Designing a nanobody against a bacterial DUF4186 protein

The starting design is a 119-residue nanobody that sits across a helical face and neighbouring loops of a bacterial DUF4186 domain-containing protein. All structures and effects described here come from structure prediction, and real binding may differ.

Target: MRDLDAVFDALANSAFRRRFALGVREGRYLRERGMETVVAQAHELIARRLAPQAPLNDGKQTPFRGHPVFIAQHATATCCRTCLAKWHGIAAGKVLDDAERQHVVAAIERWLRAQPMPPAAETKDNPQRELPF

Starting nanobody: EVQLLESGGGLVQPGGSLRLSCAASGRTSGILIMAWFRQAPGKERELVSEIHRGGSTNYADSVKGRFTISRDNSKNTLYLQMNSLKPEDTAVYYCNALAFSGPRLSDYWGQGTLVTVSS

A model of the two together, with the target as the first chain:
């Protein structure tokens, strides 16, 4: 498993990975729910969707929008098992262990903490506004 | 709690079309991903298609180009348009929602709707 500082140095040299930034909706979600909650959500999403030995539709499973963790996964190359092997030195073909899951979430959290805060929310806060699905 | 109710299954000839619907109710504000799964007799449940809150979609290779997932957010309803149906598409189709309540992620499932593709 590669050192996280080395991973972030490599990511800084990738044109594709550098392009990711939180959108307004994802940034608002992060501000409103708080980093602690979103990091807990990252643990849940990683355990469910990335940690399995053969994740469903691997390589195409992580959306590009809809949750700040999804964007962070693309930015940190934690979006699929092929990316984990290439960028993080985490072997495919096995379930992620606790240390590997913690490493993935640490990369996500580090990226999220480095993002600029979006402008304050619009007026007319409606609990349903964010989530008619 | 999220409740899911599927409809639109039935018997159809090969080459025909069906449209499945899934109405979501309850605490739908936390839904992140909605999906269609299917389970044929003697087989494991498999992902057919999913749609994410941000609007992106994903399809199993076996249905790509023939099935279209969509949603109507004003009705909290998920659709699956199934065209060019084949006998291999015969299965019980399940609606699924993946939703956060605070930090916790939960799966919710409908009861399923049967699709039979046969002459």
């Amino acid at each position: 498993m590669r050192d996280l500082d080395a991973v972030f140095d490599a990511l800084a040299n990738s044109a594709f990975r550098r392009r990711f930034a939180l959108g307004v909706r994802e940034g608002r979600y992060l501000r409103e729910r708080g980093m602690e909650t979103v990091v807990a959500q990252a643990h849940e999403l990683i355990a469910r969707r990335l940690a399995p030995q053969a994740p469903l539709n691997d390589g195409k499973q992580t959306p590009f929008r809809g949750h700040p963790v999804f964007i962070a996964q693309h930015a940190t190359a934690t979006c699929c098992r092929t990316c984990l092997a290439k960028w993080h030195g985490i072997a495919a073909g096995k379930v992620l262990d606790d240390a590997e899951r913690q490493h993935v979430v640490a990369a996500i959290e580090r990226w999220l903490r480095a993002q600029p805060m979006p402008p304050a929310a619009e007026t007319k806060d409606n609990p349903q506004r964010e989530l008619p699905f | 709690e999220v409740q899911l109710l599927e409809s639109g299954g039935g018997l159809v000839q090969p080459g025909g079309s069906l449209r499945l619907s899934c109405a979501a109710s309850g605490r739908t504000s936390g839904i992140l991903i909605m999906a269609w799964f299917r389970q044929a007799p003697g087989k494991e449940r498999e992902l057919v298609s999913e749609i994410h809150r941000g609007g992106s979609t994903n399809y199993a290779d076996s249905v790509k180009g023939r099935f279209t997932i969509s949603r109507d957010n004003s009705k909290n309803t998920l659709y699956l348009q199934m065209n060019s149906l084949k006998p291999e598409d015969t299965a019980v189709y399940y609606c699924n929602a993946l939703a956060f309540s605070g930090p916790r992620l939960s799966d919710y499932w409908g009861q399923g709707t049967l699709v039979t593709v046969s002459s």

Numbering runs sequentially along each chain, not by an antibody scheme. CDR3 lies against the target's helical residues Q41, E44, L45 and R48, with the binder's D107 forming a salt bridge to R48. In CDR2, E50 pairs with the target's R49, while L32 of CDR1 rests on the target's L45, H67 and F70. The binder's I31, M34, I51 and R71 surround the target's terminal F133. Each round changes the parent, meaning the best design so far.

Round 1. L105A shortens a CDR3 leucine that lies against the target's E44, L45 and R48 and hydrogen-bonds to E44 through its backbone. Predicted binding is improved, and this becomes the parent. Alanine still touches E44, but the backbone bond now goes to R48. The binder's L98 also gains contact with R48, and F100 with E44, so the smaller side chain probably lets the loop settle differently against the helix.

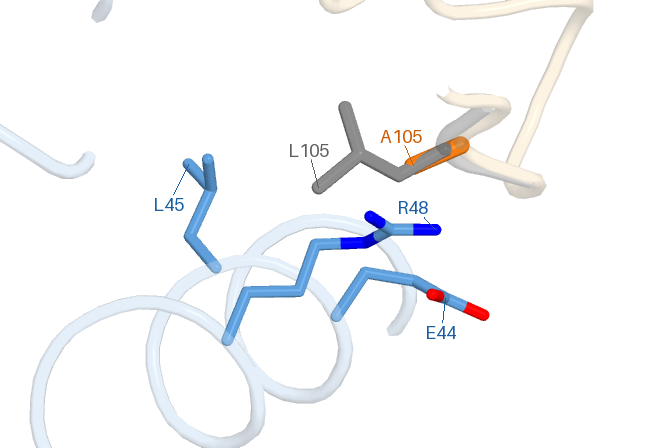
L105A beside the target's E44, L45 and R48, with the old side chain gray, the new one orange and target residues blue. Each close-up shows one of several predicted models, with close polar atoms joined by dashes; a bond that most other predictions lack is treated as absent in the text.

Round 2. N58H replaces a CDR2 asparagine that hydrogen-bonds to the target backbone at K60 and Q61, while G102S replaces a CDR3 glycine whose backbone bonds to the target's Q41. The pair ranks far worse and is dropped. No reliable pose emerges. Either change could disturb a hydrogen bond, and their effects cannot be separated.

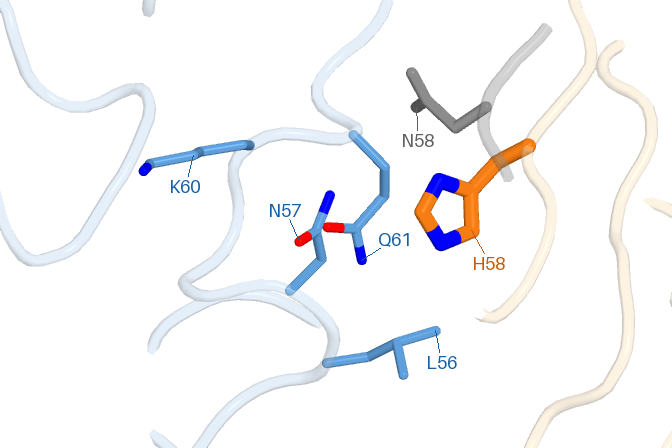
N58H with the target's L56, N57, K60 and Q61.

Round 3. L98Q puts an amide in place of the CDR3 leucine resting on the target's R48. This is predicted to weaken binding, so the parent stays. Glutamine makes no consistent target contact. Leucine probably suits the hydrocarbon stretch of the arginine side chain better than a polar group does.

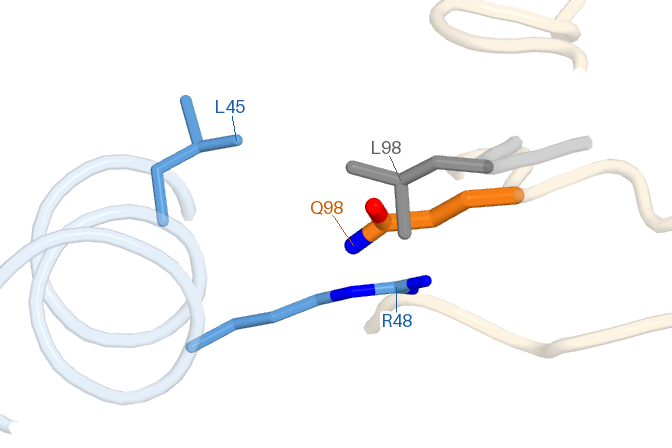
L98Q with the target's L45 and R48.

Round 4. L98R gives a positive charge to the same position against the target's R48. The variant ranks far worse and is discarded. Its placement is uncertain, but repulsion from the target's R48 and R49 could plausibly add to the cost of losing leucine.

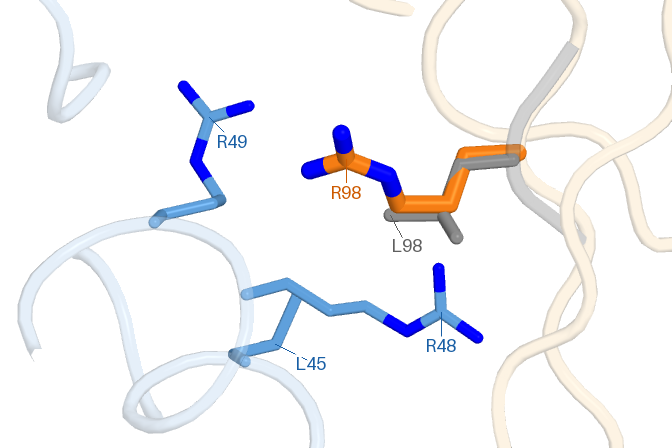
L98R laid onto the parent's pose, with the target's L45, R48 and R49.

Round 5. R53N shortens a CDR2 arginine touching the target's F133, and L98Q again replaces the leucine on R48. Predicted binding is greatly reduced, and neither is kept. N53 hydrogen-bonds to the backbone of the target's G66, while Q98 only grazes R48. The binder's I33 loses contact with R49, and A105 with E44. The drop exceeds that for L98Q alone, suggesting that asparagine adds a cost here despite its new bond.

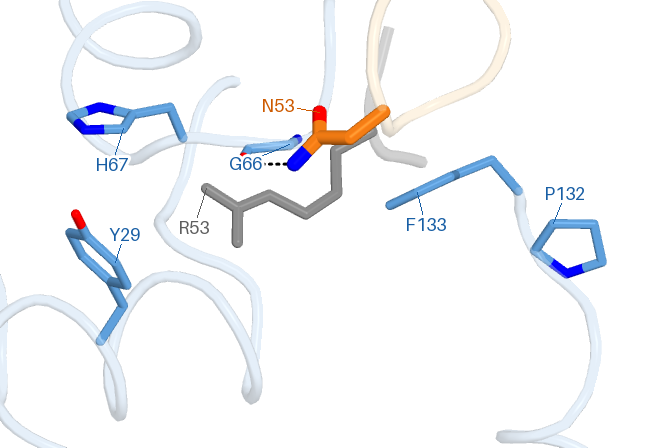
R53N with the target's Y29, G66, H67, P132 and F133.

Round 6. S29N enlarges a CDR1 serine that just brushes the target's P132. The change is predicted to be neutral and is not adopted. Asparagine finds no lasting contact, so the serine's light touch seems dispensable.

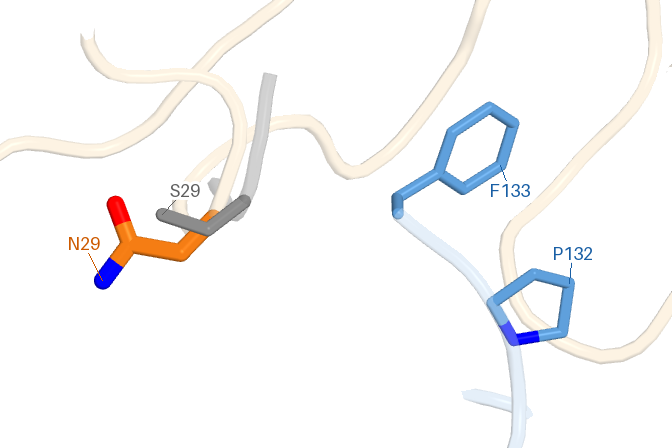
S29N with the target's P132 and F133.

Round 7. R53G removes the side chain lying against the target's F133, and S106L replaces a CDR3 serine in faint contact with the target's R48. Predicted binding is essentially unchanged, and the parent stands. G53 skims P132 and F133, while L106 has no stable contact. Unless the effects cancel, neither original side chain contributes much.

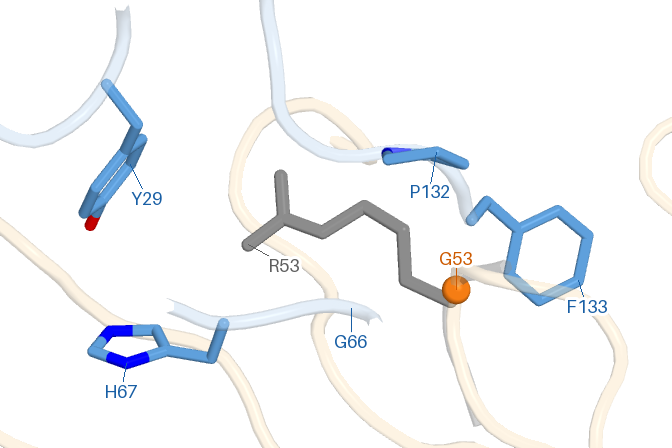
R53G with the target's Y29, G66, H67, P132 and F133.

Round 8. A105G takes the methyl group from the alanine that touches the target's E44 and bonds to R48 through its backbone. It ranks worse, so alanine stays. Glycine keeps only marginal contact with both residues. Alanine seems to strike a balance, less bulky than leucine but offering more surface and backbone restraint than glycine.

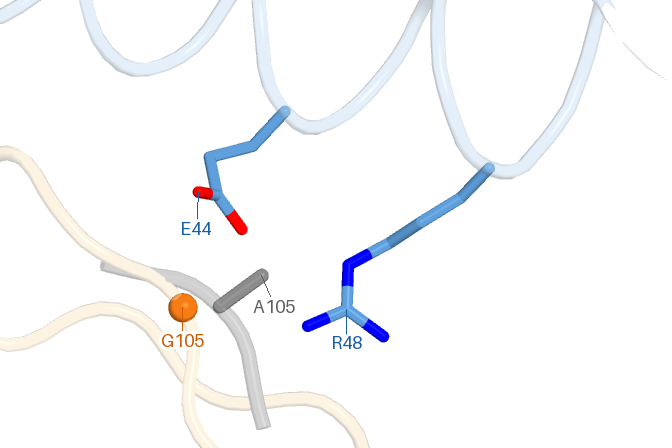
A105G with the target's E44 and R48.

Round 9. S29I puts a branched hydrocarbon in place of the serine near the target's P132. This is predicted to be strongly deleterious and is set aside. The binder can no longer be placed with confidence, which serine's slight contact does not explain. Since asparagine was tolerated, isoleucine's branching or hydrophobicity may disturb CDR1.

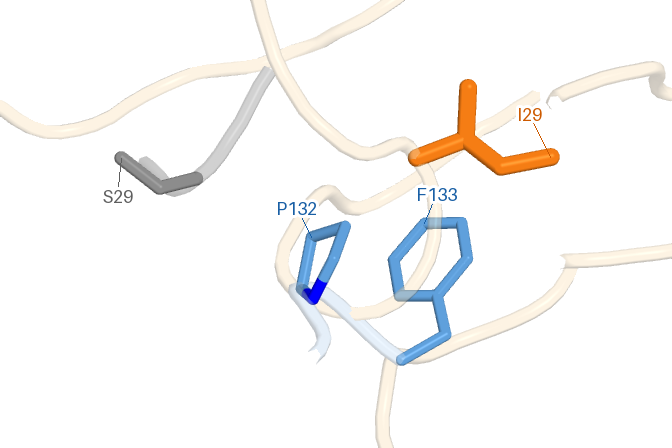
S29I laid onto the parent's pose, with the target's P132 and F133.

Round 10. F100W enlarges the CDR3 ring that lies across the target's Q41, E44 and L45. Predicted binding falls sharply, and the change is dropped. There is no dependable pose to inspect, but the indole may be too large for the space against the helix.

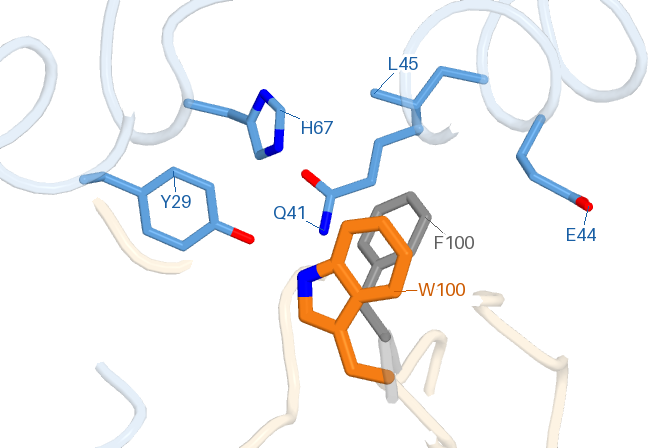
F100W laid onto the parent's pose, with the target's Y29, Q41, E44, L45 and H67.

Round 11. I31L reshapes a CDR1 side chain touching the target's F133, and F100L replaces the ring on the target's Q41, E44 and L45. Together they are predicted to strengthen binding, and both enter the parent. L31 still meets F133, while L100 retains only Q41. The contacts do not explain the gain. Either leucine might fit with less strain, but neither can be credited alone.

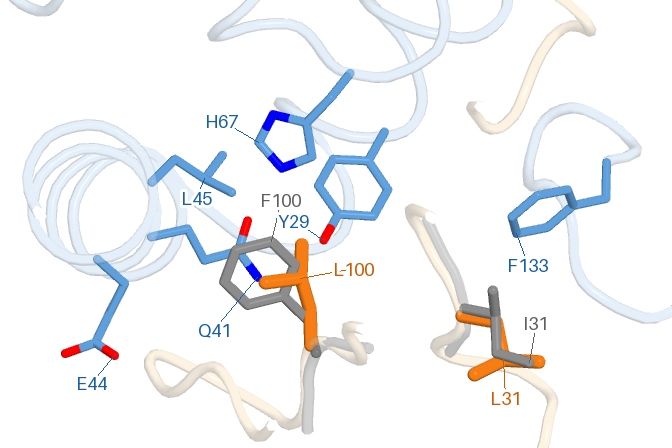
I31L and F100L with the target's Y29, Q41, E44, L45, H67 and F133.

Round 12. L31N swaps the leucine against the target's F133 for a polar residue of similar size. It ranks far worse, and leucine is retained. No convincing pose is found. Isoleucine and leucine both work here in the models, which suggests that the phenyl ring needs a nonpolar neighbour.

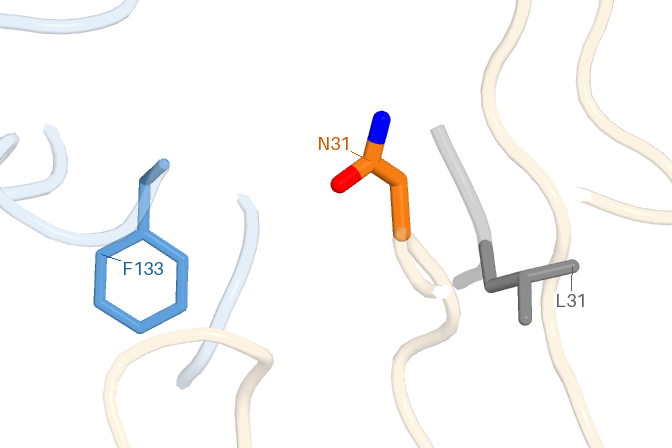
L31N with the target's F133.

Round 13. R53W replaces the arginine that, in this parent, touches the target's L131 and F133. The variant ranks about level and is not carried forward. Tryptophan keeps both contacts and also reaches the target's R25 and P132. The binder's L32 and L100 pick up F133, but M34 and R71 lose it, and L100 leaves Q41. These gains and losses may simply offset one another.

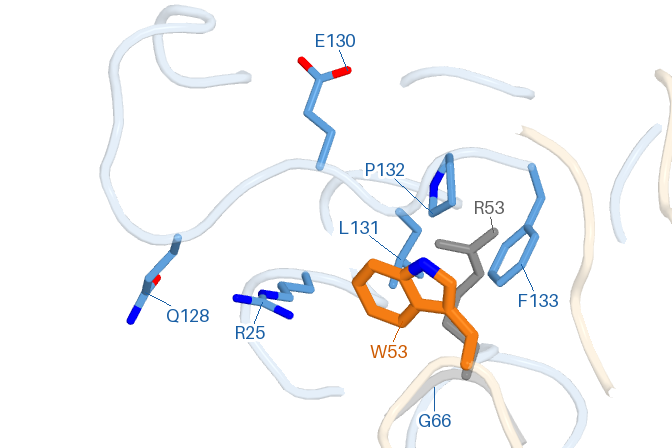
R53W with the target's R25, G66, Q128, E130, L131, P132 and F133.

Round 14. L32F enlarges the CDR1 leucine seated on the target's L45, H67 and F70, while L98D puts an acid where leucine now lightly contacts the target's L45 and R48. The combination is predicted to weaken binding greatly, and the parent is kept. The pose is unresolved. Phenylalanine could crowd its site, and aspartate could fail like the other polar residues at 98, but the pair cannot tell us which.

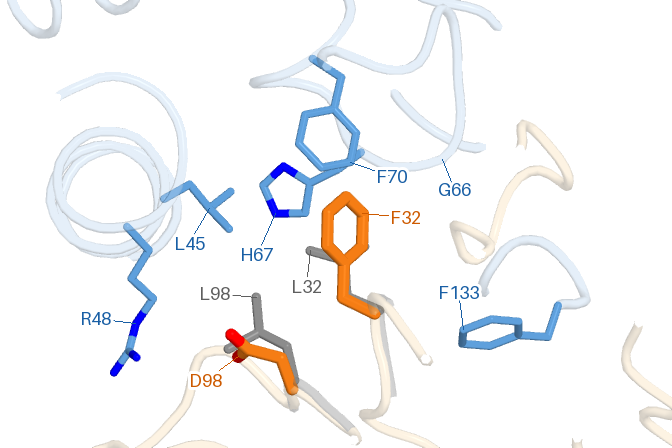
L32F and L98D laid onto the parent's pose, with the target's L45, R48, G66, H67, F70 and F133.

Round 15. G102Y adds a ring to the CDR3 glycine whose backbone bonds to the target's Q41. Predicted binding is much reduced, so glycine remains. The model gives no trustworthy placement. As serine here was also part of a poorly ranked variant, the loop may need glycine's backbone freedom or close approach to the helix.

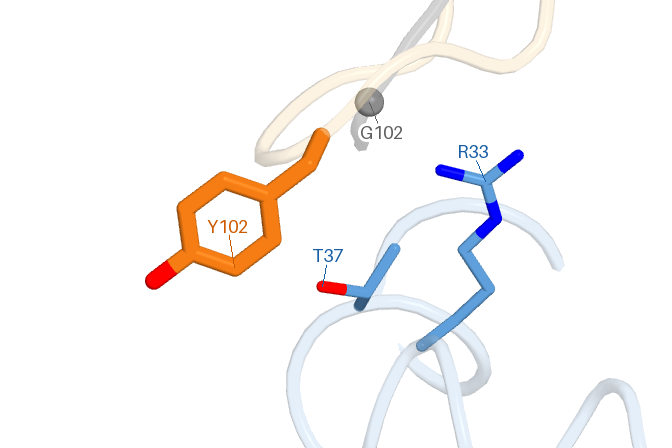
G102Y with the target's R33 and T37.

Round 16. H52F replaces a CDR2 histidine resting on the target's P63. This is predicted to be beneficial and is kept. Phenylalanine holds P63 and also reaches the target's R49 and F70, probably filling a largely nonpolar site better. The binder's I51 gains contact with F133, and N58 trades its bond to N57 for one to the backbone of Q61. The binder's K64 also no longer sits near the target's like-charged K60, which may help.

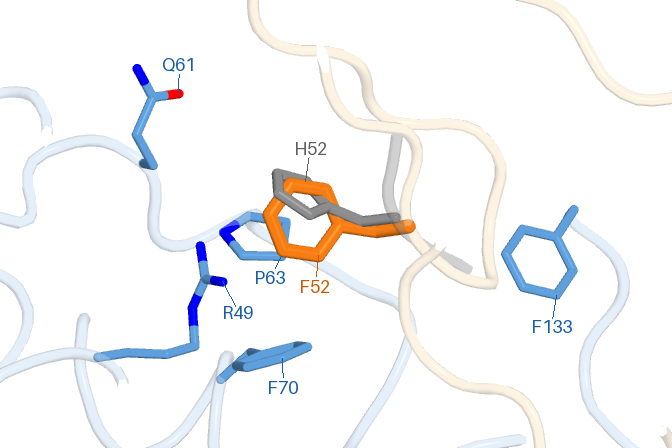
H52F with the target's R49, Q61, P63, F70 and F133.

The best design overall carries I31L, H52F, F100L and L105A. It ranks far better than the start, and its interface is predicted with confidence.

Final nanobody: EVQLLESGGGLVQPGGSLRLSCAASGRTSGLLIMAWFRQAPGKERELVSEIFRGGSTNYADSVKGRFTISRDNSKNTLYLQMNSLKPEDTAVYYCNALALSGPRASDYWGQGTLVTVSS

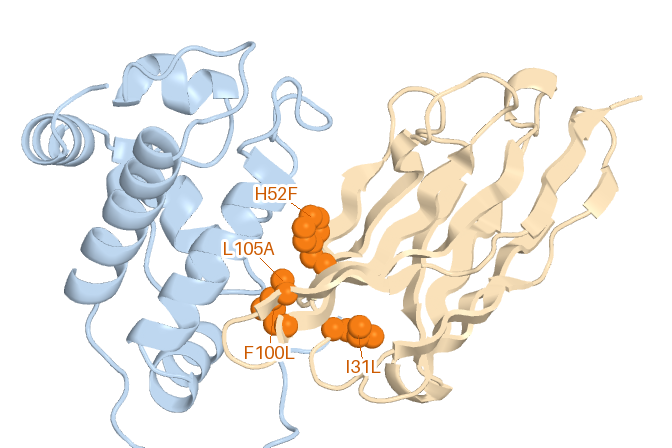
The final complex, with the target pale blue, the binder pale orange and side chains that differ from the start as orange spheres.

Against this target, the predictions favor well-fitted nonpolar side chains. The target's F133 wants an aliphatic residue at binder position 31, alongside M34, I51 and R71. Phenylalanine at 52 suits the patch formed by the target's R49, P63 and F70, and the binder's L32 also rests on F70. Along the target's helix, the preferred CDR3 has leucine at 98, glycine at 102 and alanine at 105, with leucine at 100 supported only in combination with L31.

The salt bridges from the binder's E50 and D107 to the target's R49 and R48 are present at both start and finish, though untested, and N58 bonds to the target's backbone at Q61. Binder position 53 appears fairly tolerant, with asparagine the possible exception. The predictions argue against polar residues at 31 and 98, tryptophan at 100, tyrosine at 102, glycine at 105 and isoleucine at 29.